# Substitutions in a nanobody designed against a LysR-family regulator

The starting design is a 118-residue nanobody modelled against the helices of a LysR-family helix-turn-helix regulatory protein from an unclassified Paenibacillus. No experimental measurements are involved: structures and binding effects are all computational predictions. Residues are numbered sequentially along each chain.

Target sequence, possibly a single domain: MEHRLLEYFLAVCEELHFTKAAEKLGISQPTLSQQIRLLENRVGSPLFQRIGKKVYVTEAGEILLKHSRNMFHELDQAQAAINEIQGMQRGRLRIGFCSG

Starting nanobody: EVQLVESGGGLVQPGGSLRLSCTASGMSGLILSMGWYRQAPGNQRELAATIHLFGDTEYADSVKGRFTISRDKNTVYLQMNSLKPEDTAVYYCHLLVYNSDRGLQSYWGQGTQVTVSS

The two are predicted to dock like this:
Amino acid sequence: MEHRLLEYFLAVCEELHFTKAAEKLGISQPTLSQQIRLLENRVGSPLFQRIGKKVYVTEAGEILLKHSRNMFHELDQAQAAINEIQGMQRGRLRIGFCSG
Amino acid sequence: EVQLVESGGGLVQPGGSLRLSCTASGMSGLILSMGWYRQAPGNQRELAATIHLFGDTEYADSVKGRFTISRDKNTVYLQMNSLKPEDTAVYYCHLLVYNSDRGLQSYWGQGTQVTVSS
């Protein structure tokens, strides 16, 4: 599953409005709608439903949203931890001299 | 505050090359994607190229094989080769950041003009 589709999904979940989510993402609303339908096909269930003028997240959508948020949070934490060790060189074949 | 500093646009002959760069600073959170979108006069802004968190890339069909996106830390580059008049547009840097407190945050550069003309 391409994580770009989850980015689009999260934007729709936050805005509950396809046009507003598309504006945030910098794409057209038809493109966003097409990508969301692609995601729904890949997970095998509708993730959104329109009732009247409102967009609702389905039960399957709520499940995916919870896990998507957890996934992005863990990636943020992992990136922060990796950034903290960037000042120390690792995995090089050179045995470093430490003069201090 | 988040800042996007773009450079590399300009005027070039058909068949020529340009390299755009955009450096992001001041954000808090996970950069999910950095990319370039373009807008020709009278048209909607559309994707040119995007590079995602672990290096996956996406290109518009019209630029595949001619444009190459790459990222070094907080700087994204767009190498544009074999430029055509149809590539004439304002190119906007785009940054998508996830923060647990604020969710998704979208940032746009001011745009840099690319003109391909004889």

The nanobody's CDR1 lies against target E7, F72, L75 and D76, while CDR2 meets R4, E7 and L75. CDR3 spreads from target E7, L10, A11 and E14 to K24 and L25 on one side and F72 and H73 on the other. Binder framework residues Y37 and W108 flank the target's G26 loop. Each round applies binder substitutions to the best design so far.

## Round 1: S28D, H52R, L96S and D101S

These substitutions, spread over all three CDRs, rank worse than the start. No reliable pose emerges. Binder S28 and D101 had no stable contacts, but H52 hydrogen-bonded to target E7 beside R4, and L96 rested against E7 and L25. Charge repulsion at 52 or lost packing at 96 could contribute.

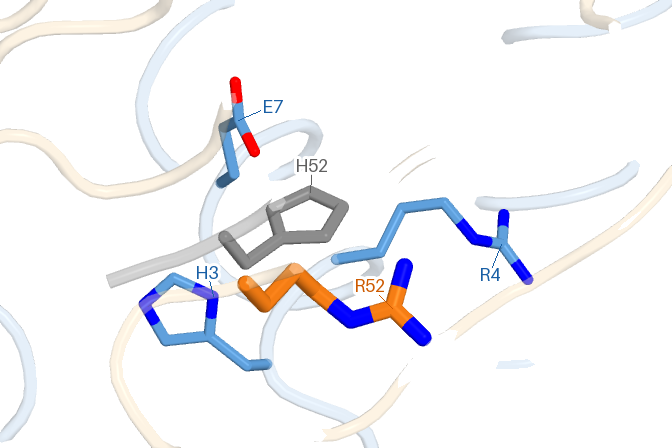
H52R beside target H3, R4 and E7, with the old side chain gray, the new one orange and target residues blue. These views use one predicted model apiece and draw its polar contacts as dashes; only those that persist from model to model count as bonds in the text.

## Round 2: L53H, H94R, Y98T and L104N

This CDR2 and CDR3 combination falls far behind in the prediction. Its placement is uncertain. Binder L53 and H94 only grazed the target, whereas Y98 covered target L10 and F72, and L104 covered L10, A11 and E14. Polar replacements plausibly suit this largely nonpolar surface poorly.

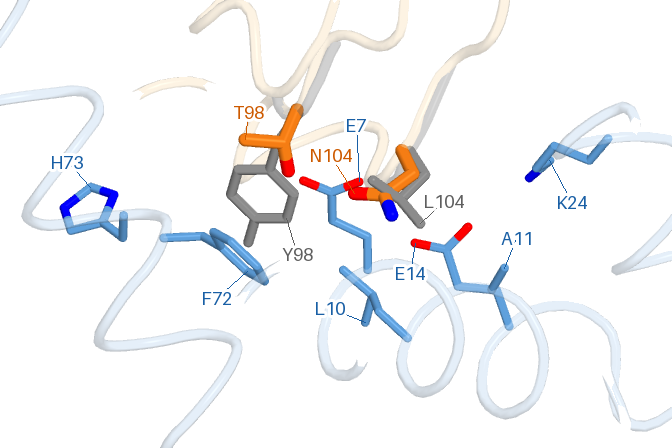
L104N and Y98T, overlaid on the earlier pose, near target L10, A11, E14 and F72.

## Round 3: L30A

Shortening this CDR1 leucine leaves predicted binding essentially unchanged. Alanine keeps the contact with target L75 but loses D76, which gains a hydrogen bond from binder S100. A small nonpolar group seems sufficient here, but the substitution is not carried forward.

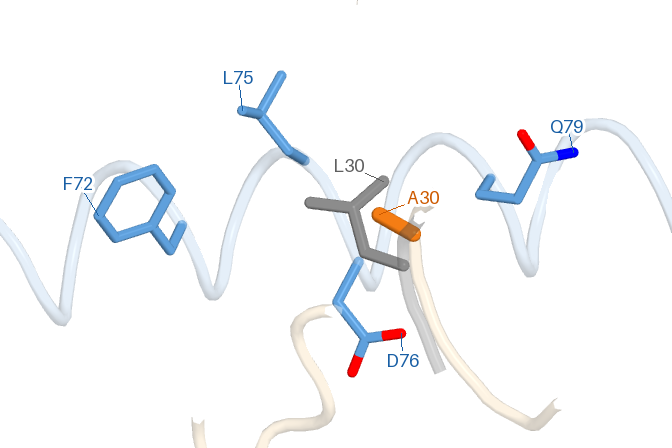
L30A near target L75 and D76.

## Round 4: H52R, L53M, L96S and V97I

Together, these CDR2 and CDR3 substitutions reduce predicted binding. Binder R52 loses histidine's hydrogen bond to target E7 and brings positive charge close to R4, a likely penalty. Binder S96 hydrogen-bonds to E7 but gives up L25. M53 gains packing against target H3 and L75, while I97 makes no lasting contact.

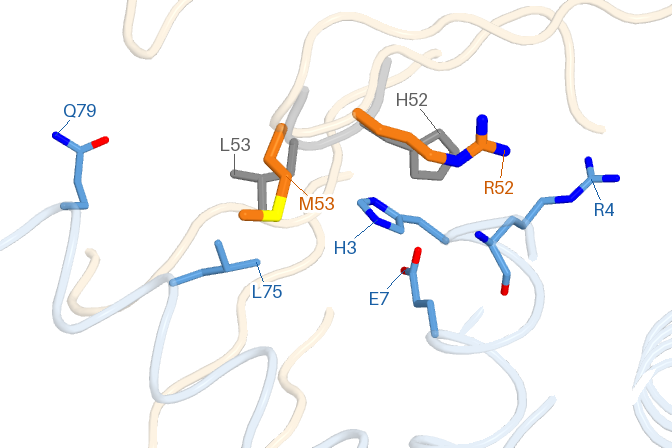
H52R and L53M near target H3, R4, E7 and L75.

## Round 5: L32Y

Tyrosine at this CDR1 position is predicted to be very harmful. The leucine sat against target E7 and F72, and a larger, rigid ring may not fit there, although the variant has no trustworthy pose to confirm this.

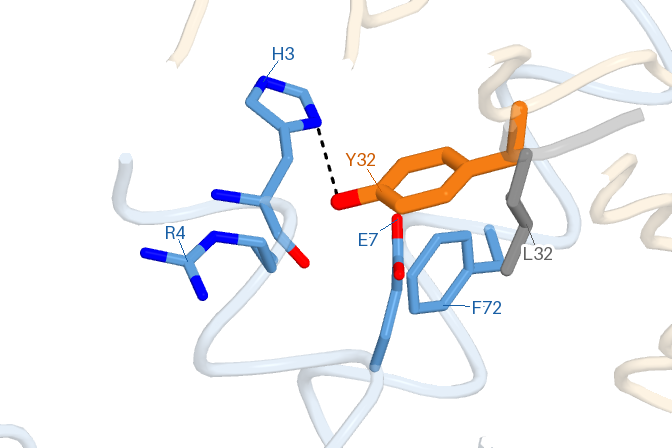
L32Y beside target E7 and F72.

## Round 6: S106T

This CDR3 substitution is predicted to be harmless, though no gain, and is not kept. Threonine still lies against target K24 but loses serine's hydrogen bond to its backbone, suggesting that this bond is dispensable.

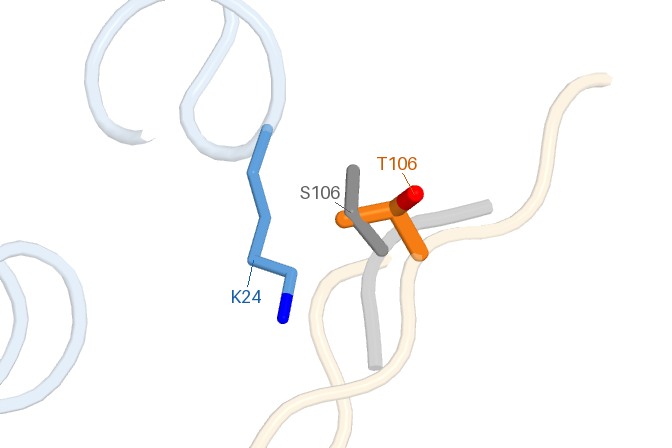
S106T beside target K24.

## Round 7: L32M and L96F

Replacing these CDR1 and CDR3 leucines ranks worse. The variant cannot be placed with confidence. Both leucines bordered target E7, with L32 also touching F72 and L96 touching L25. The replacements remain hydrophobic, so shape may matter at one or both sites.

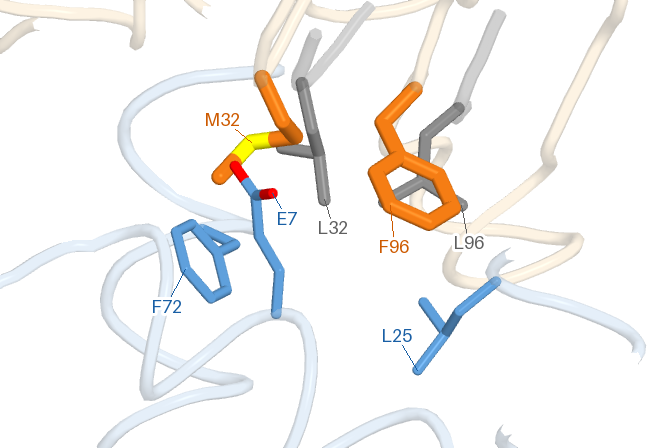
L32M and L96F around target E7, L25 and F72.

## Round 8: L32Y, E58R, L104N and S106K

Predicted binding is sharply reduced by this set, and no dependable pose remains. L32Y, already costly alone, could account for that. In addition, CDR2's E58R turns a salt-bridge partner of target R4 into a like charge, while S106K puts a lysine where serine met target K24.

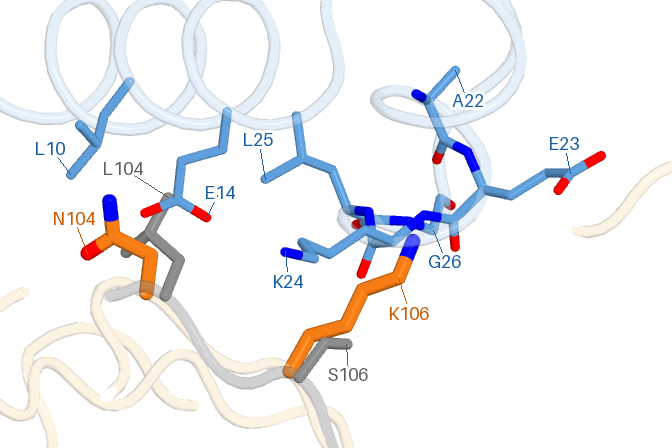
L104N and S106K, overlaid on the earlier pose, near target L10, E14 and K24.

## Round 9: G29S, F54L, Y98L and G103S

This variant, altered in every CDR, comes out behind in the prediction. Its pose is unresolved. It removes the binder's aromatic rings from target L75 (F54) and from L10 and F72 (Y98), and replaces glycines that skimmed D76 and E14. Lost surface or restricted loop flexibility might be responsible.

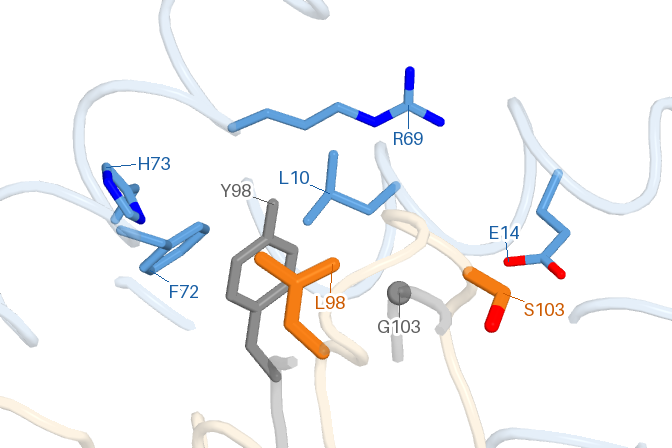
Y98L and G103S near target L10, E14 and F72.

## Round 10: F54S and L104K

The pair ranks far worse. No convincing pose is found. Serine removes CDR2's ring from target L75, and lysine puts a charge where CDR3 met L10 and A11. Either could be costly, even with acidic target E14 nearby.

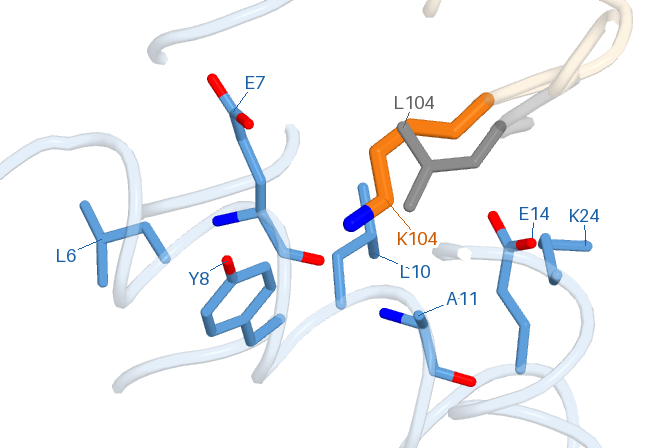
L104K, overlaid on the earlier pose, near target L10, A11, E14 and K24.

## Round 11: G29F, L32Y, L53Y and E58Y

Adding these aromatic residues to CDR1 and CDR2 greatly reduces predicted binding. The arrangement of the complex becomes uncertain. L32Y is again present, and E58Y removes the salt bridge to target R4, so little can be learned about the formerly peripheral positions 29 and 53.

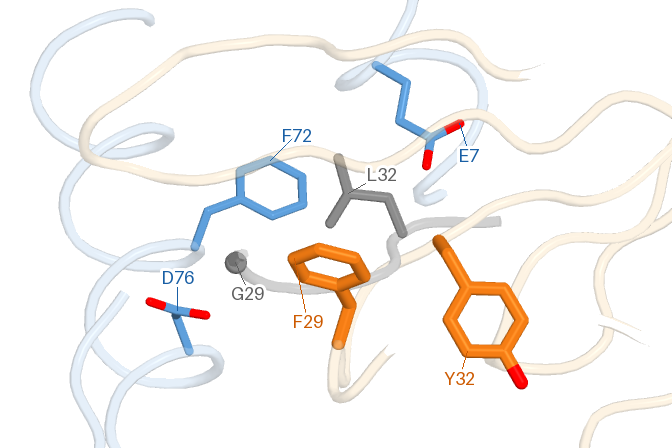
L32Y and G29F near target E7, F72 and D76.

## Round 12: L96R

Arginine at this CDR3 position is predicted to be harmful. It might in principle pair with target E7, but no reliable pose supports that. Every variant replacing binder L96 has ranked worse, consistent with a preference for leucine's fit against target L25. The start remains the best design so far.

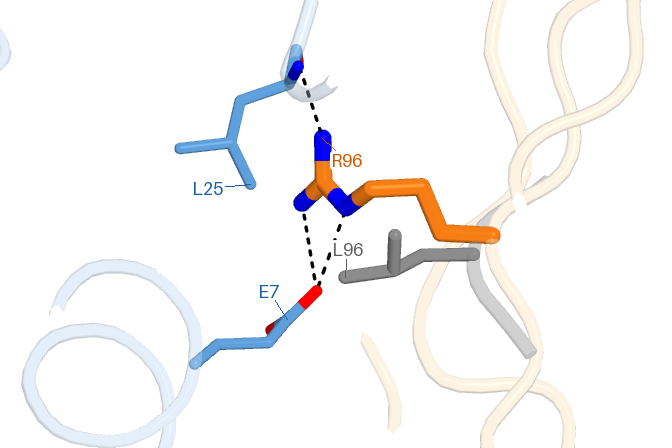
L96R beside target E7 and L25.

## Round 13: L104I

Exchanging this CDR3 leucine for its isomer improves predicted binding, giving a new best design so far. Isoleucine keeps the backbone hydrogen bonds to target E14 and K24 and the packing against L10 and A11. Its side chain now meets E7 and K24 instead of E14, so the earlier branch point may fit better. Binder H52 also switches its hydrogen bond from target E7 to R4, and framework K73 approaches the like-charged target R90.

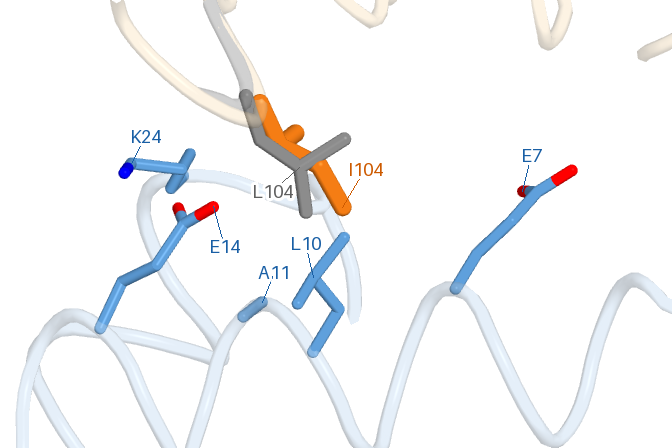
L104I among target E7, L10, A11, E14 and K24.

## Round 14: V97I and Y98F

These neighbouring CDR3 substitutions come out ahead in the prediction, and both are carried forward. Without the hydroxyl, the ring at 98 retains target L10 and F72 and adds R69 and H73. Binder S100 gains a backbone hydrogen bond to R69, while I104 shifts from target E7 and A11 toward E14. I97 makes no stable contact, so F98 is the likelier contributor, though it is not tested alone.

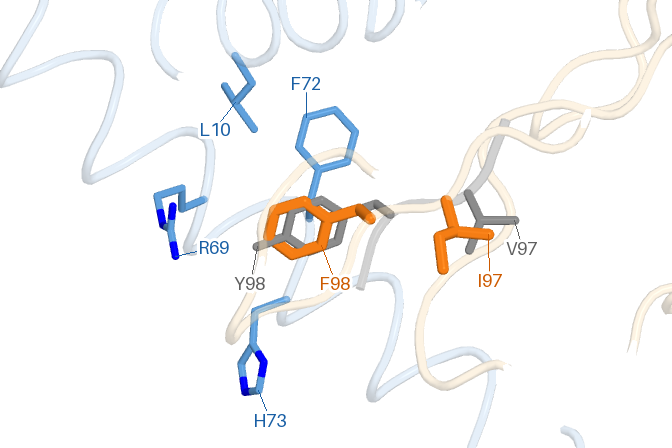
Y98F and V97I with target L10, R69, F72 and H73.

## Round 15: H52S and F98Y

This pair ranks worse than the best design so far. Restoring tyrosine undoes the ring's contacts with target R69 and H73, and binder S100 loses its backbone bond to R69. In CDR2, S52 gives up target R4 and only brushes H3, while binder D56 loses a salt bridge to R4. Either region could explain the decline.

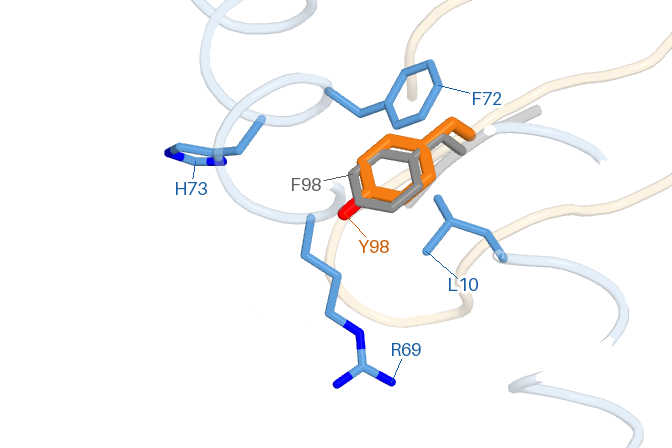
F98Y near target L10, R69, F72 and H73.

## Round 16: L30Q

Glutamine at this CDR1 position falls far behind in the prediction. It retains target D76 but loses L75, and binder F98 loses target H73. The tolerated alanine of round 3 kept L75 and lost D76, which suggests that nonpolar contact with L75 matters more than side-chain length.

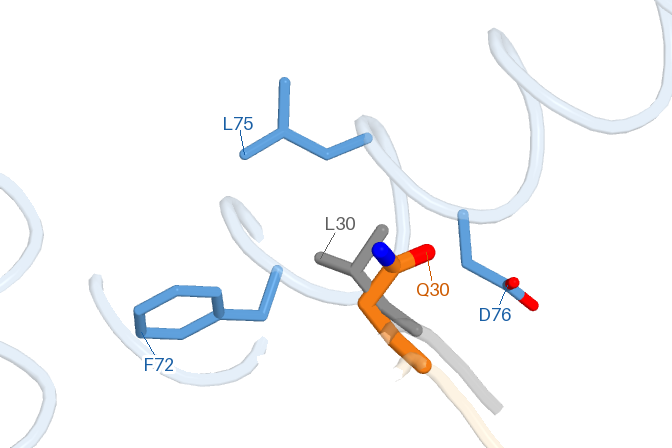
L30Q near target F72, L75 and D76.

## Round 17: F54R, D101L, R102P and I104T

Predicted binding is reduced by these CDR2 and CDR3 substitutions. Binder T104 adds hydrogen bonds to target E14 and K24 but loses packing against K24. R54 touches target H3, as F54 does by this stage, while binder H52 and D56 lose their polar bonds to R4. Positions 101 and 102 remain peripheral. The new polar contacts apparently do not offset the losses.

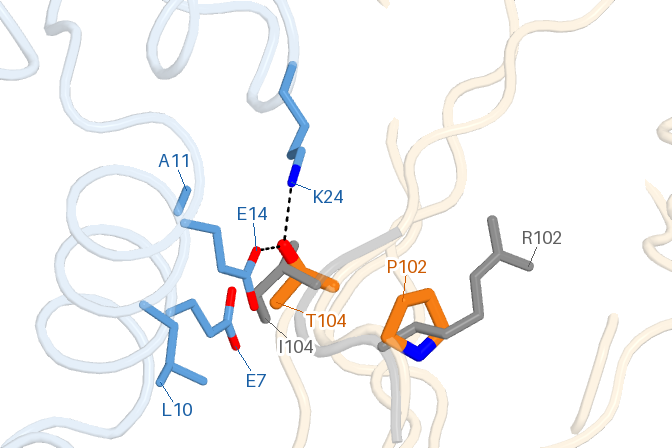
I104T and R102P near target L10, E14 and K24.

## Round 18: F54W, S100T, G103L and S106G

This CDR2 and CDR3 set is predicted to be helpful and is kept. Binder W54 leaves target H3 to lie against L75 and hydrogen-bond to Q79. T100 preserves serine's bonds to R69 and H73 and adds packing against R69. L103 reaches target E14, L65 and R69, a patch that glycine hardly touched. G106 largely releases K24, and binder I104 regains A11 while losing E14 and its packing against K24. Added nonpolar surface plausibly outweighs these losses, but no single substitution can be credited.

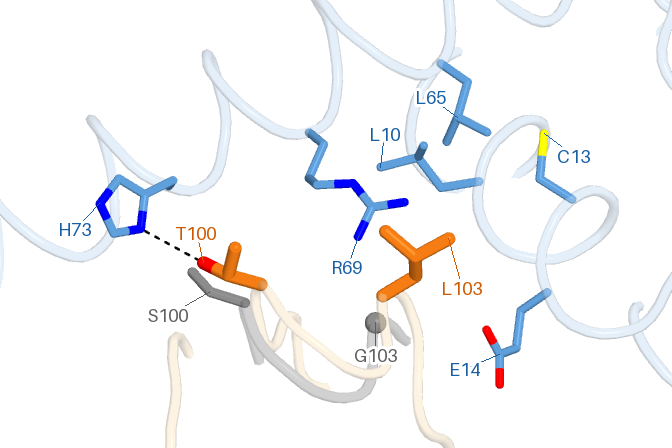
G103L and S100T near target E14, L65, R69 and H73.

## The resulting design

The round 18 design is the best overall, carrying F54W, V97I, Y98F, S100T, G103L, L104I and S106G. It ranks far better than the start, and its predicted interface is moderately confident.

Final nanobody: EVQLVESGGGLVQPGGSLRLSCTASGMSGLILSMGWYRQAPGNQRELAATIHLWGDTEYADSVKGRFTISRDKNTVYLQMNSLKPEDTAVYYCHLLIFNTDRLIQGYWGQGTQVTVSS

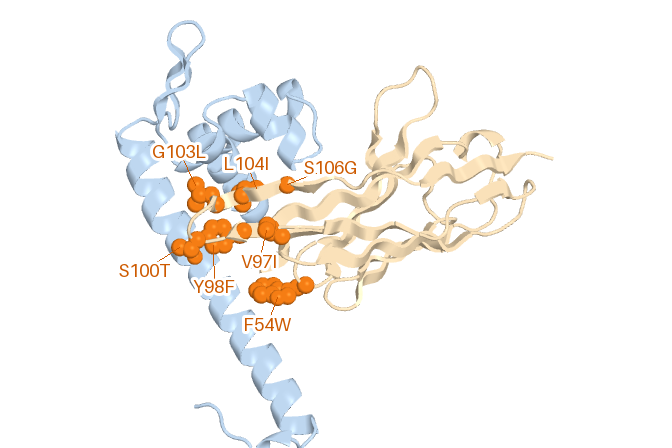
The final complex, with the target pale blue, the binder pale orange and side chains differing from the start as orange spheres.

## What the target wants from a binder

The predictions favor closely fitting nonpolar side chains: isoleucine at binder 104 against target L10 and A11, leucine at 32 against F72, and leucine at 96 against L25. Position 30 can be leucine or alanine, both of which reach target L75. With less certainty, because they arrived in combinations, the predictions also favor phenylalanine at 98 among target L10, R69, F72 and H73, leucine at 103 toward L65, and tryptophan at 54 against L75 and Q79.

Polar contacts complete the modelled interface. Binder H52 and the acidic D56 and E58 surround target R4, and a small hydroxyl-bearing residue at 100 bonds to H73, while position 106 appears tolerant of small side chains.

The clearest things to avoid are tyrosine at 32, glutamine at 30 and arginine at 96. Combined substitutions also caution against polar or charged residues at 104 and positive charge near target R4.